Client: A tryptophan sits on a helix of my target, a putative restriction endonuclease domain-containing protein from Cyanophyceae.

The target sequence is: MASPVRANRHGKPHAKIITWLGTYGVATPGVDVQDNTTVRLDADNEPQPDALLRIEPEVGGNSRITEDDYIEGAPELIVEGVRGI

My starting minibinder, 71 residues long, is: MVIYRIPGGLKIVLGPDDENAEPLSIVYFNENALQVAKDIVAMVDRRPNLDEDDRKILAGFKEVVRIREAQ

Predicted structure:
Amino acid sequence: MASPVRANRHGKPHAKIITWLGTYGVATPGVDVQDNTTVRLDADNEPQPDALLRIEPEVGGNSRITEDDYIEGAPELIVEGVRGI
Amino acid sequence: MVIYRIPGGLKIVLGPDDENAEPLSIVYFNENALQVAKDIVAMVDRRPNLDEDDRKILAGFKEVVRIREAQ
Repeated sequence: MASPVRANRHGKPHAKIITWLGTYGVATPGVDVQDNTTVRLDADNEPQPDALLRIEPEVGGNSRITEDDYIEGAPELIVEGVRGI
Repeated sequence: MVIYRIPGGLKIVLGPDDENAEPLSIVYFNENALQVAKDIVAMVDRRPNLDEDDRKILAGFKEVVRIREAQ
């Protein structure tokens, strides 16, 4: 179970962004939109962004899906919240 | 809104101004992101009745487009 998520400060704006990215993705061949997916940027950097949009490799994208079903490489767009103060 | 230059892109922090807020960030990584950002701006800017959250998020995308096009 992930940490508690605030309604108006996090959940609502994240849902809006997912809707925007997803709407774009379903209308645009070669665009893949995901949420809460682990991204392996390098050996020391494996974020799990709240949302991402990636262009698939067959149309020139920078990331791929690994054999163990994670994203490797930088998606074209990542959305994430900064937690804590 | 605060913008940081990071390796591979720009990080945009959209959030309230108070110290206890959890800001929303949009991070761009590579050159393909400019066209995607422009397409999303064009798609959303056509919608009627944008609320305050919509405007904040849209402003972030517009600022990335502005910065990248000026370079």

Consultant: That is target Trp20, which faces two binder helices, while a binder strand pairs with a target strand nearby. The structures, and every verdict on binding, come from computation rather than measurement. Each design is compared with its parent, the best so far.

Client: Binder Asp54, in the second helix, touches target Trp20 and forms a salt bridge with Lys16. Can Asp54Leu out-bind the parent?

Consultant: No, it is predicted to fall short. Leucine touches target Pro13, Lys16 and Trp20, but that probably cannot repay the lost charge pairing.

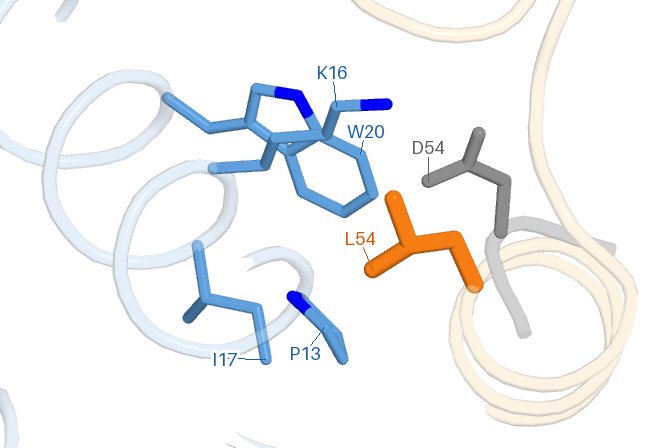
Asp54Leu near target Pro13, Lys16 and Trp20, with the old binder overlaid on the new pose: old side chain gray, new orange, target residues blue. Each close-up shows one of several predicted models, with close polar atoms joined by dashes; the description keeps to bonds found in a majority of the models.

Client: Binder Phe29, on the pairing strand, rests against target Ala74 and Ile78. Where does Phe29Lys stand?

Consultant: Behind the parent in predicted binding. Lysine only grazes target Pro75 and Glu76, suggesting that useful hydrophobic packing is lost.

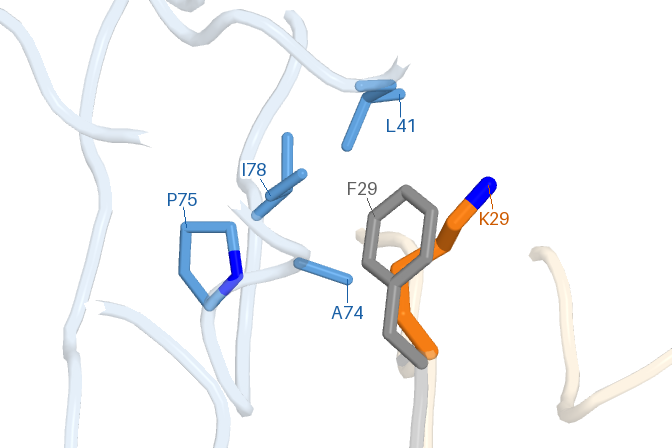
Phe29Lys beside target Ala74, Pro75 and Ile78.

Client: Binder loop residue Glu19 has no lasting target contact. With Glu19Leu, does the binder hold on any differently?

Consultant: Yes, it is predicted to hold better, and becomes the parent. Leucine makes no lasting contact either, and binder Asp53 leaves target Lys16, so the contacts don't explain the gain.

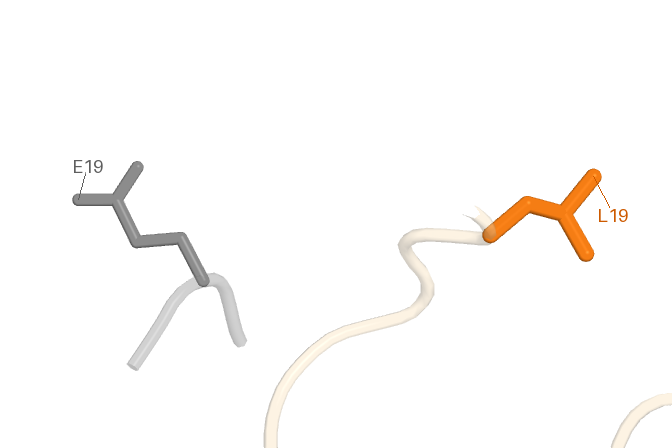
Glu19Leu, with the old binder overlaid on the new pose and no target residue close enough to draw.

Client: Binder strand residue Ile26 touches target Val82 and shares a backbone hydrogen bond with Glu80. Binder loop residue Asn30 bonds to target Pro75 and Glu76. Would Ile26Thr with Asn30Leu compromise the hold?

Consultant: Yes, the prediction says so. Threonine keeps the backbone bond but loses target Val82. Leucine lies against target Ala74, Pro75 and Glu76, without the Pro75 hydrogen bond. The binder shifts, perhaps to accommodate it.

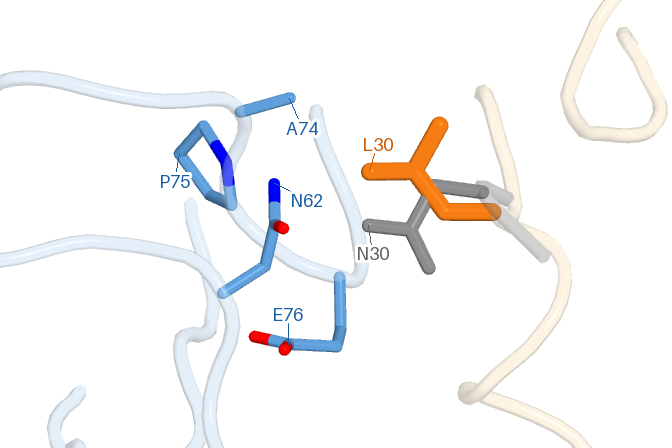
Asn30Leu among target Asn62, Ala74, Pro75 and Glu76.

Client: Starting from those same contacts, can Ile26Thr with Asn30Gly out-bind the parent?

Consultant: Yes, it is predicted to, and both substitutions carry forward. The backbone bonds to target Glu80 and Glu76 persist; binder Asn32 gains a hydrogen bond to target Glu76, while binder Pro23 loses its packing against target Val82. Only position 30 differs from the previous design, so glycine suits it better than leucine, possibly through smallness or flexibility. Neither substitution alone can be credited with beating the parent.

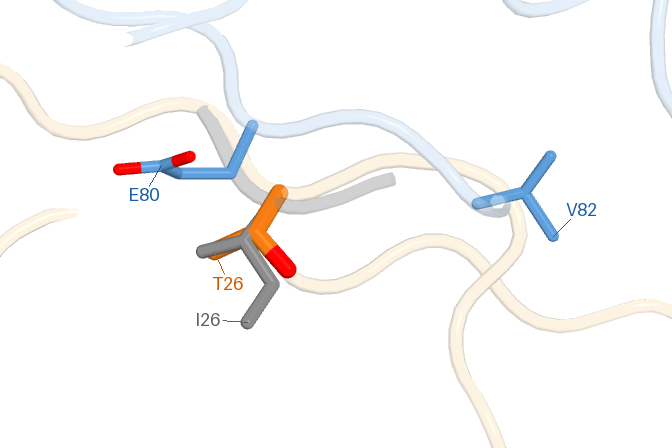
Ile26Thr beside target Glu80 and Val82.

Client: Binder Thr26 bonds to target Glu80, and binder Leu58, in the second helix, just brushes target Trp20. Where does Thr26Asp with Leu58Arg stand?

Consultant: Behind the parent, as modelled. Both contacts persist, and binder Leu14 reaches target Pro13. Aspartate may repel Glu80, or arginine may disturb helix packing; the effects aren't separated.

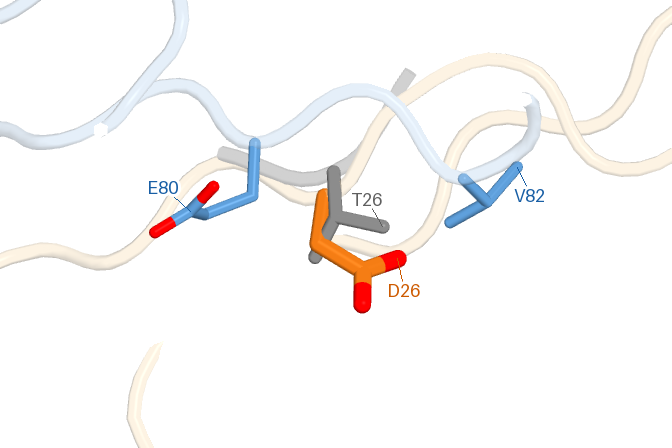
Thr26Asp beside target Glu80 and Val82.

Client: Binder strand residue Leu24 touches target Arg9, His10 and Pro13; binder loop residue Arg47 has no regular target partner. Does Leu24Ile with Arg47Leu change the hold?

Consultant: Not really; predicted binding is about the same. Isoleucine keeps target His10 and Pro13, plausibly doing much the same job, and binder Leu47 stays off the interface.

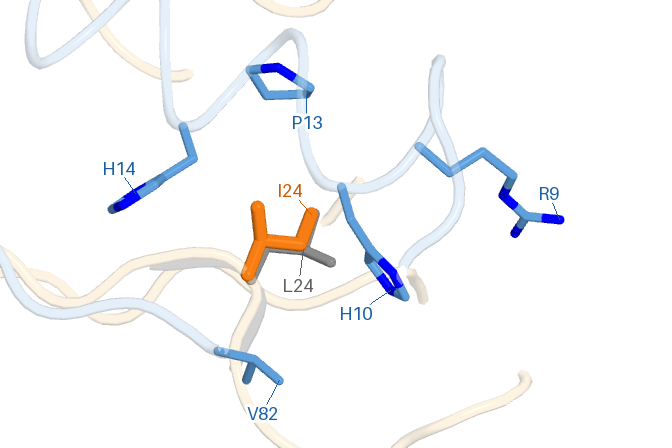
Leu24Ile near target Arg9, His10 and Pro13.

Client: Binder strand residue Tyr28 leans on target Ile78 and pairs with its backbone. Would Tyr28Phe compromise the hold?

Consultant: Unlikely; the expected hold stays the same. Phenylalanine keeps both interactions, so the hydroxyl seems dispensable, although binder Asn32 loses its bond to target Glu76.

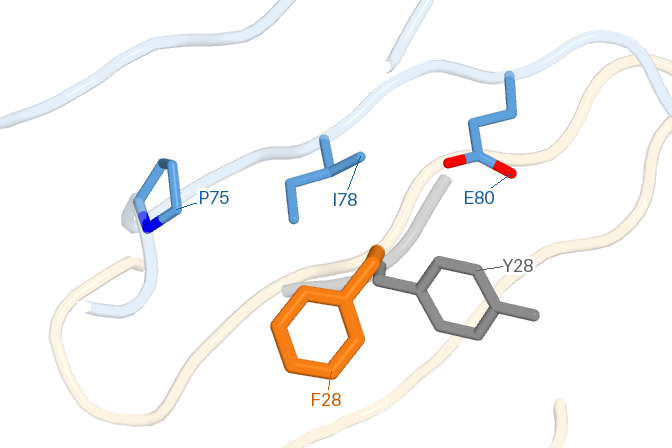
Tyr28Phe with target Pro75, Ile78 and Glu80.

Client: Binder loop residue Pro23 skims target Val82. Can Pro23Val out-bind the parent?

Consultant: No, the prediction is a tie. Valine sits more fully against Val82, apparently to little benefit.

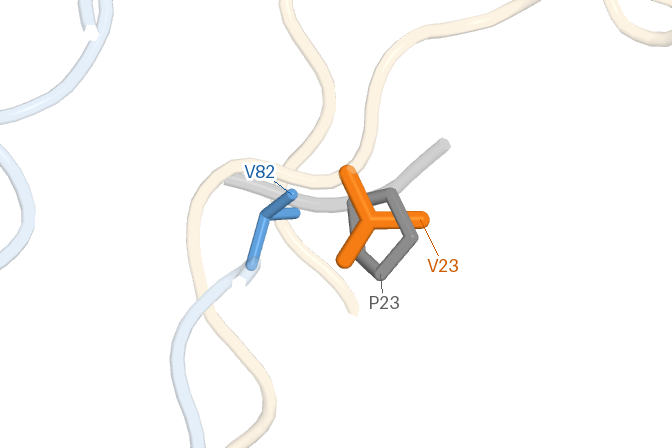
Pro23Val beside target Val82.

Client: Binder Leu14, in a loop, makes no consistent target contact. If we swap in Leu14Arg, is the hold different?

Consultant: Yes, the computed hold improves, and this becomes the parent. Arginine finds no consistent target partner either, so the contacts leave the reason open.

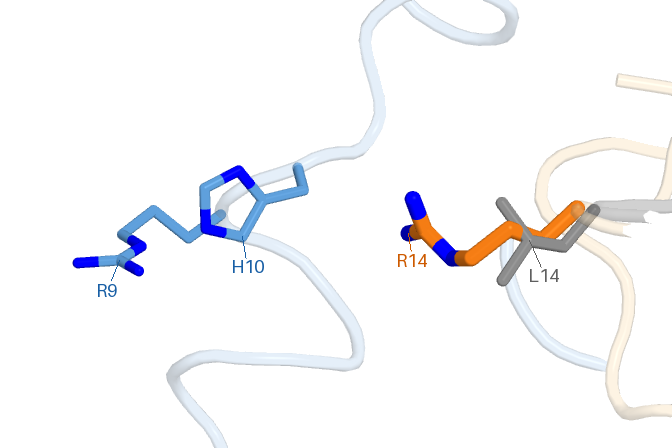
Leu14Arg with target Arg9 and His10.

Client: Binder Arg5, on the first strand, lies off the interface. Would Arg5Gln compromise the hold?

Consultant: Unlikely; the modelled hold is about unchanged. Glutamine also stays clear of the target, which may be why.

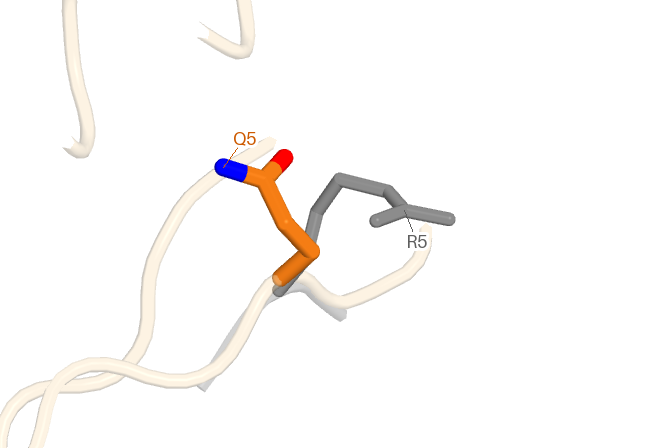
Arg5Gln, with no target residue close enough to draw.

Client: Binder Leu24 now touches target Pro13, and binder Gly30 pairs with the backbone of target Glu76. Can Leu24Ser with Gly30Tyr out-bind the parent?

Consultant: No, it is predicted to fall far short. Serine loses contact, and tyrosine meets target Asn62 without the backbone bond. The binder shifts, its Met1 and Ser25 leaving target Pro13 and His14. Lost packing at 24 and added bulk at 30 could both contribute.

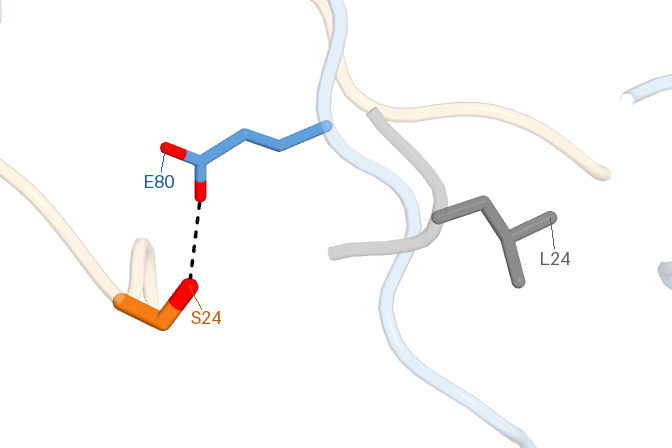
Leu24Ser with target Glu80, the old binder overlaid on the new pose.

Client: Binder loop residue Leu19 still lacks a lasting target contact. Where does Leu19Pro stand?

Consultant: Level with the parent in predicted binding. Proline adds no contact, and leucine itself seems inessential here.

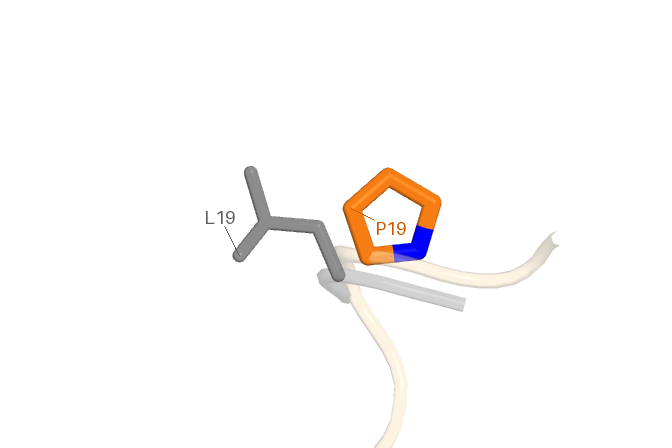
Leu19Pro, with no target residue near enough to show.

Client: Binder Ala42, in the first helix, doesn't engage the target. Does Ala42Glu alter the hold?

Consultant: Not really; the computed hold is much as before. Glutamate doesn't engage it either, and probably faces solvent.

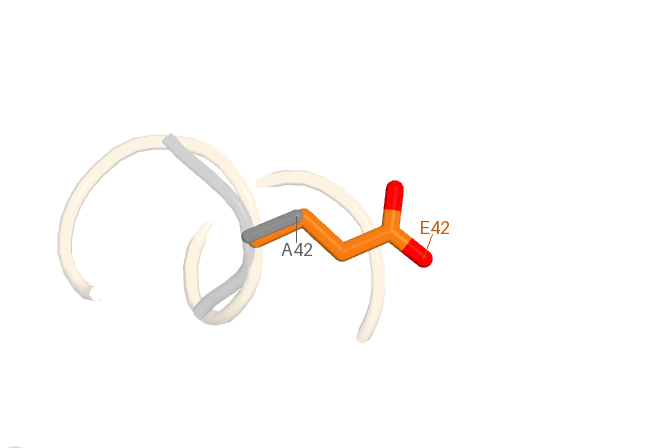
Ala42Glu, with no target residue within drawing range.

Client: In that helix, binder Ala33 touches target Glu76, and binder Val44 touches target Trp20. Would Ala33Ser with Val44Gly compromise the hold?

Consultant: Yes, severely, by prediction. Serine keeps its contact, but glycine scarcely reaches Trp20, and contacts rearrange elsewhere. Glycine may uncover the ring and loosen the helix, though serine could share the blame.

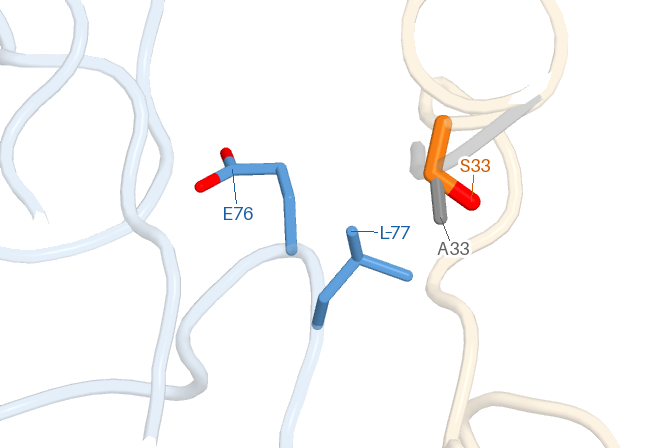
Ala33Ser beside target Glu76 and Leu77.

Client: Binder Phe61, in the second helix, lies against target Trp20. Can Phe61Tyr out-bind the parent?

Consultant: No, its modelled binding falls short. Tyrosine still touches Trp20, but its hydroxyl may be costly to bury in hydrophobic surroundings.

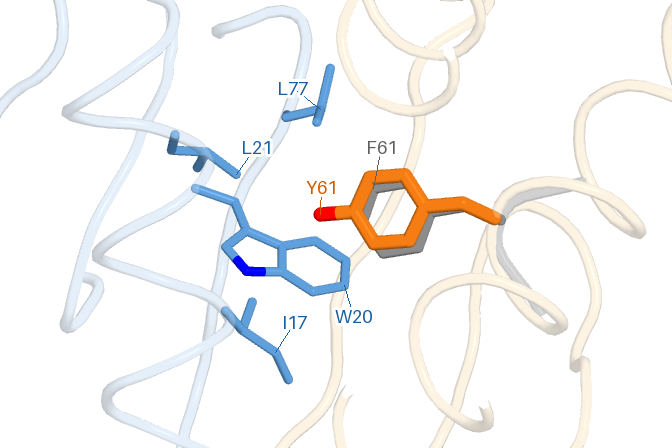
Phe61Tyr among target Ile17, Trp20, Leu21 and Leu77.

Client: Met1, at the binder's amino terminus, touches target Pro13. Where does Met1Tyr stand?

Consultant: Far behind the parent in predicted binding. Tyrosine keeps that contact, but binder Ser25 and Ile57 lose packing against target His14 and Pro13, respectively. The rigid ring may crowd its neighbours.

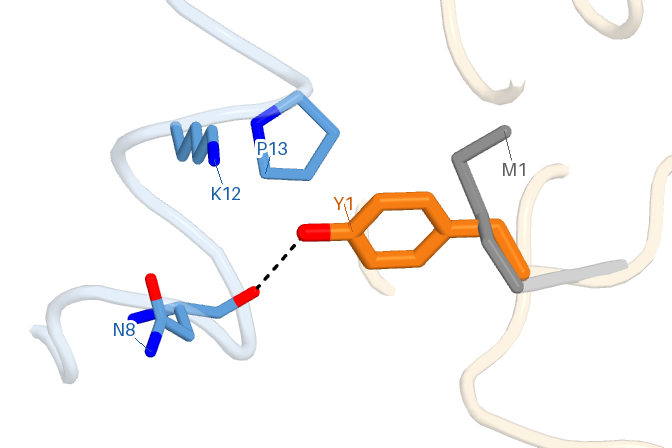
Met1Tyr near target Asn8, Lys12 and Pro13.

Client: Binder strand residue Ser25 touches target His14 and hydrogen-bonds to it. With Ser25Ile, does the binder hold on differently?

Consultant: Yes, the expected hold weakens. Isoleucine touches target Pro13, His14 and Ile17 but loses the hydrogen bond, while binder Val27 leaves target Ile17. A small polar side chain seems to fit better.

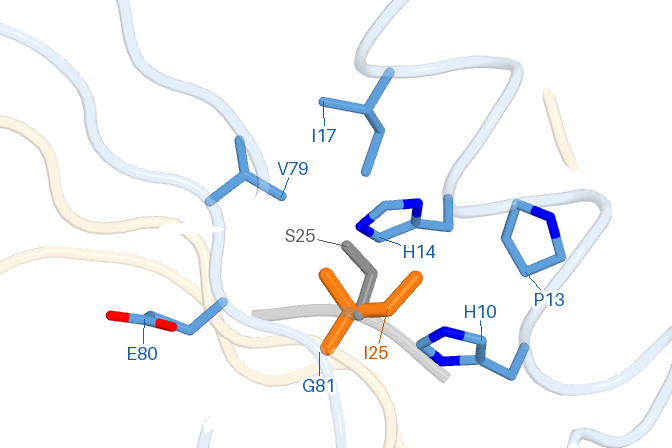
Ser25Ile among target Pro13, His14, Ile17 and Val79.

Client: Which design is best overall?

Consultant: The one carrying Leu14Arg, Glu19Leu, Ile26Thr and Asn30Gly. It is predicted to bind far better than the start, with a confidently modelled interface.

Its sequence is: MVIYRIPGGLKIVRGPDDLNAEPLSTVYFGENALQVAKDIVAMVDRRPNLDEDDRKILAGFKEVVRIREAQ

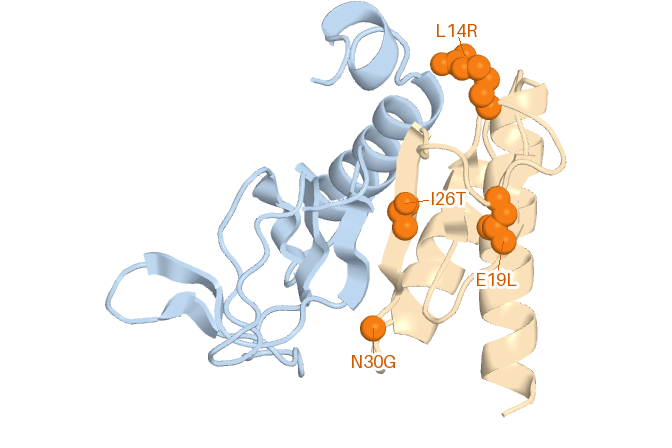
The final complex, target pale blue and binder pale orange, with side chains that differ from the start as orange spheres.

Client: What does this target want from a binder?

Consultant: The predictions favor backbone pairing from binder positions 26, 28 and 30 to target Glu80, Ile78 and Glu76. Along that binder stretch, they favor serine at 25 for target His14, either tested aromatic at 28, hydrophobic phenylalanine at 29, and threonine at 26 together with glycine at 30.

They also favor hydrophobic cover for target Trp20, supplied by binder Ile40, Met43, Val44, Ile57 and Phe61, an acidic side chain at binder position 54 for target Lys16, and flexible binder Met1 against target Pro13. In the binder's loops, they prefer arginine at 14 and leucine or proline at 19, for reasons the contacts don't reveal.

They argue against trading the binder's salt bridge at 54 or hydrogen bond at 25 for extra packing, against lysine at 29, and against tyrosine at 1 or 61. Bulk at 30, serine at 24 or 33, aspartate at 26, glycine at 44 and arginine at 58 also look risky, though each appears only alongside another substitution.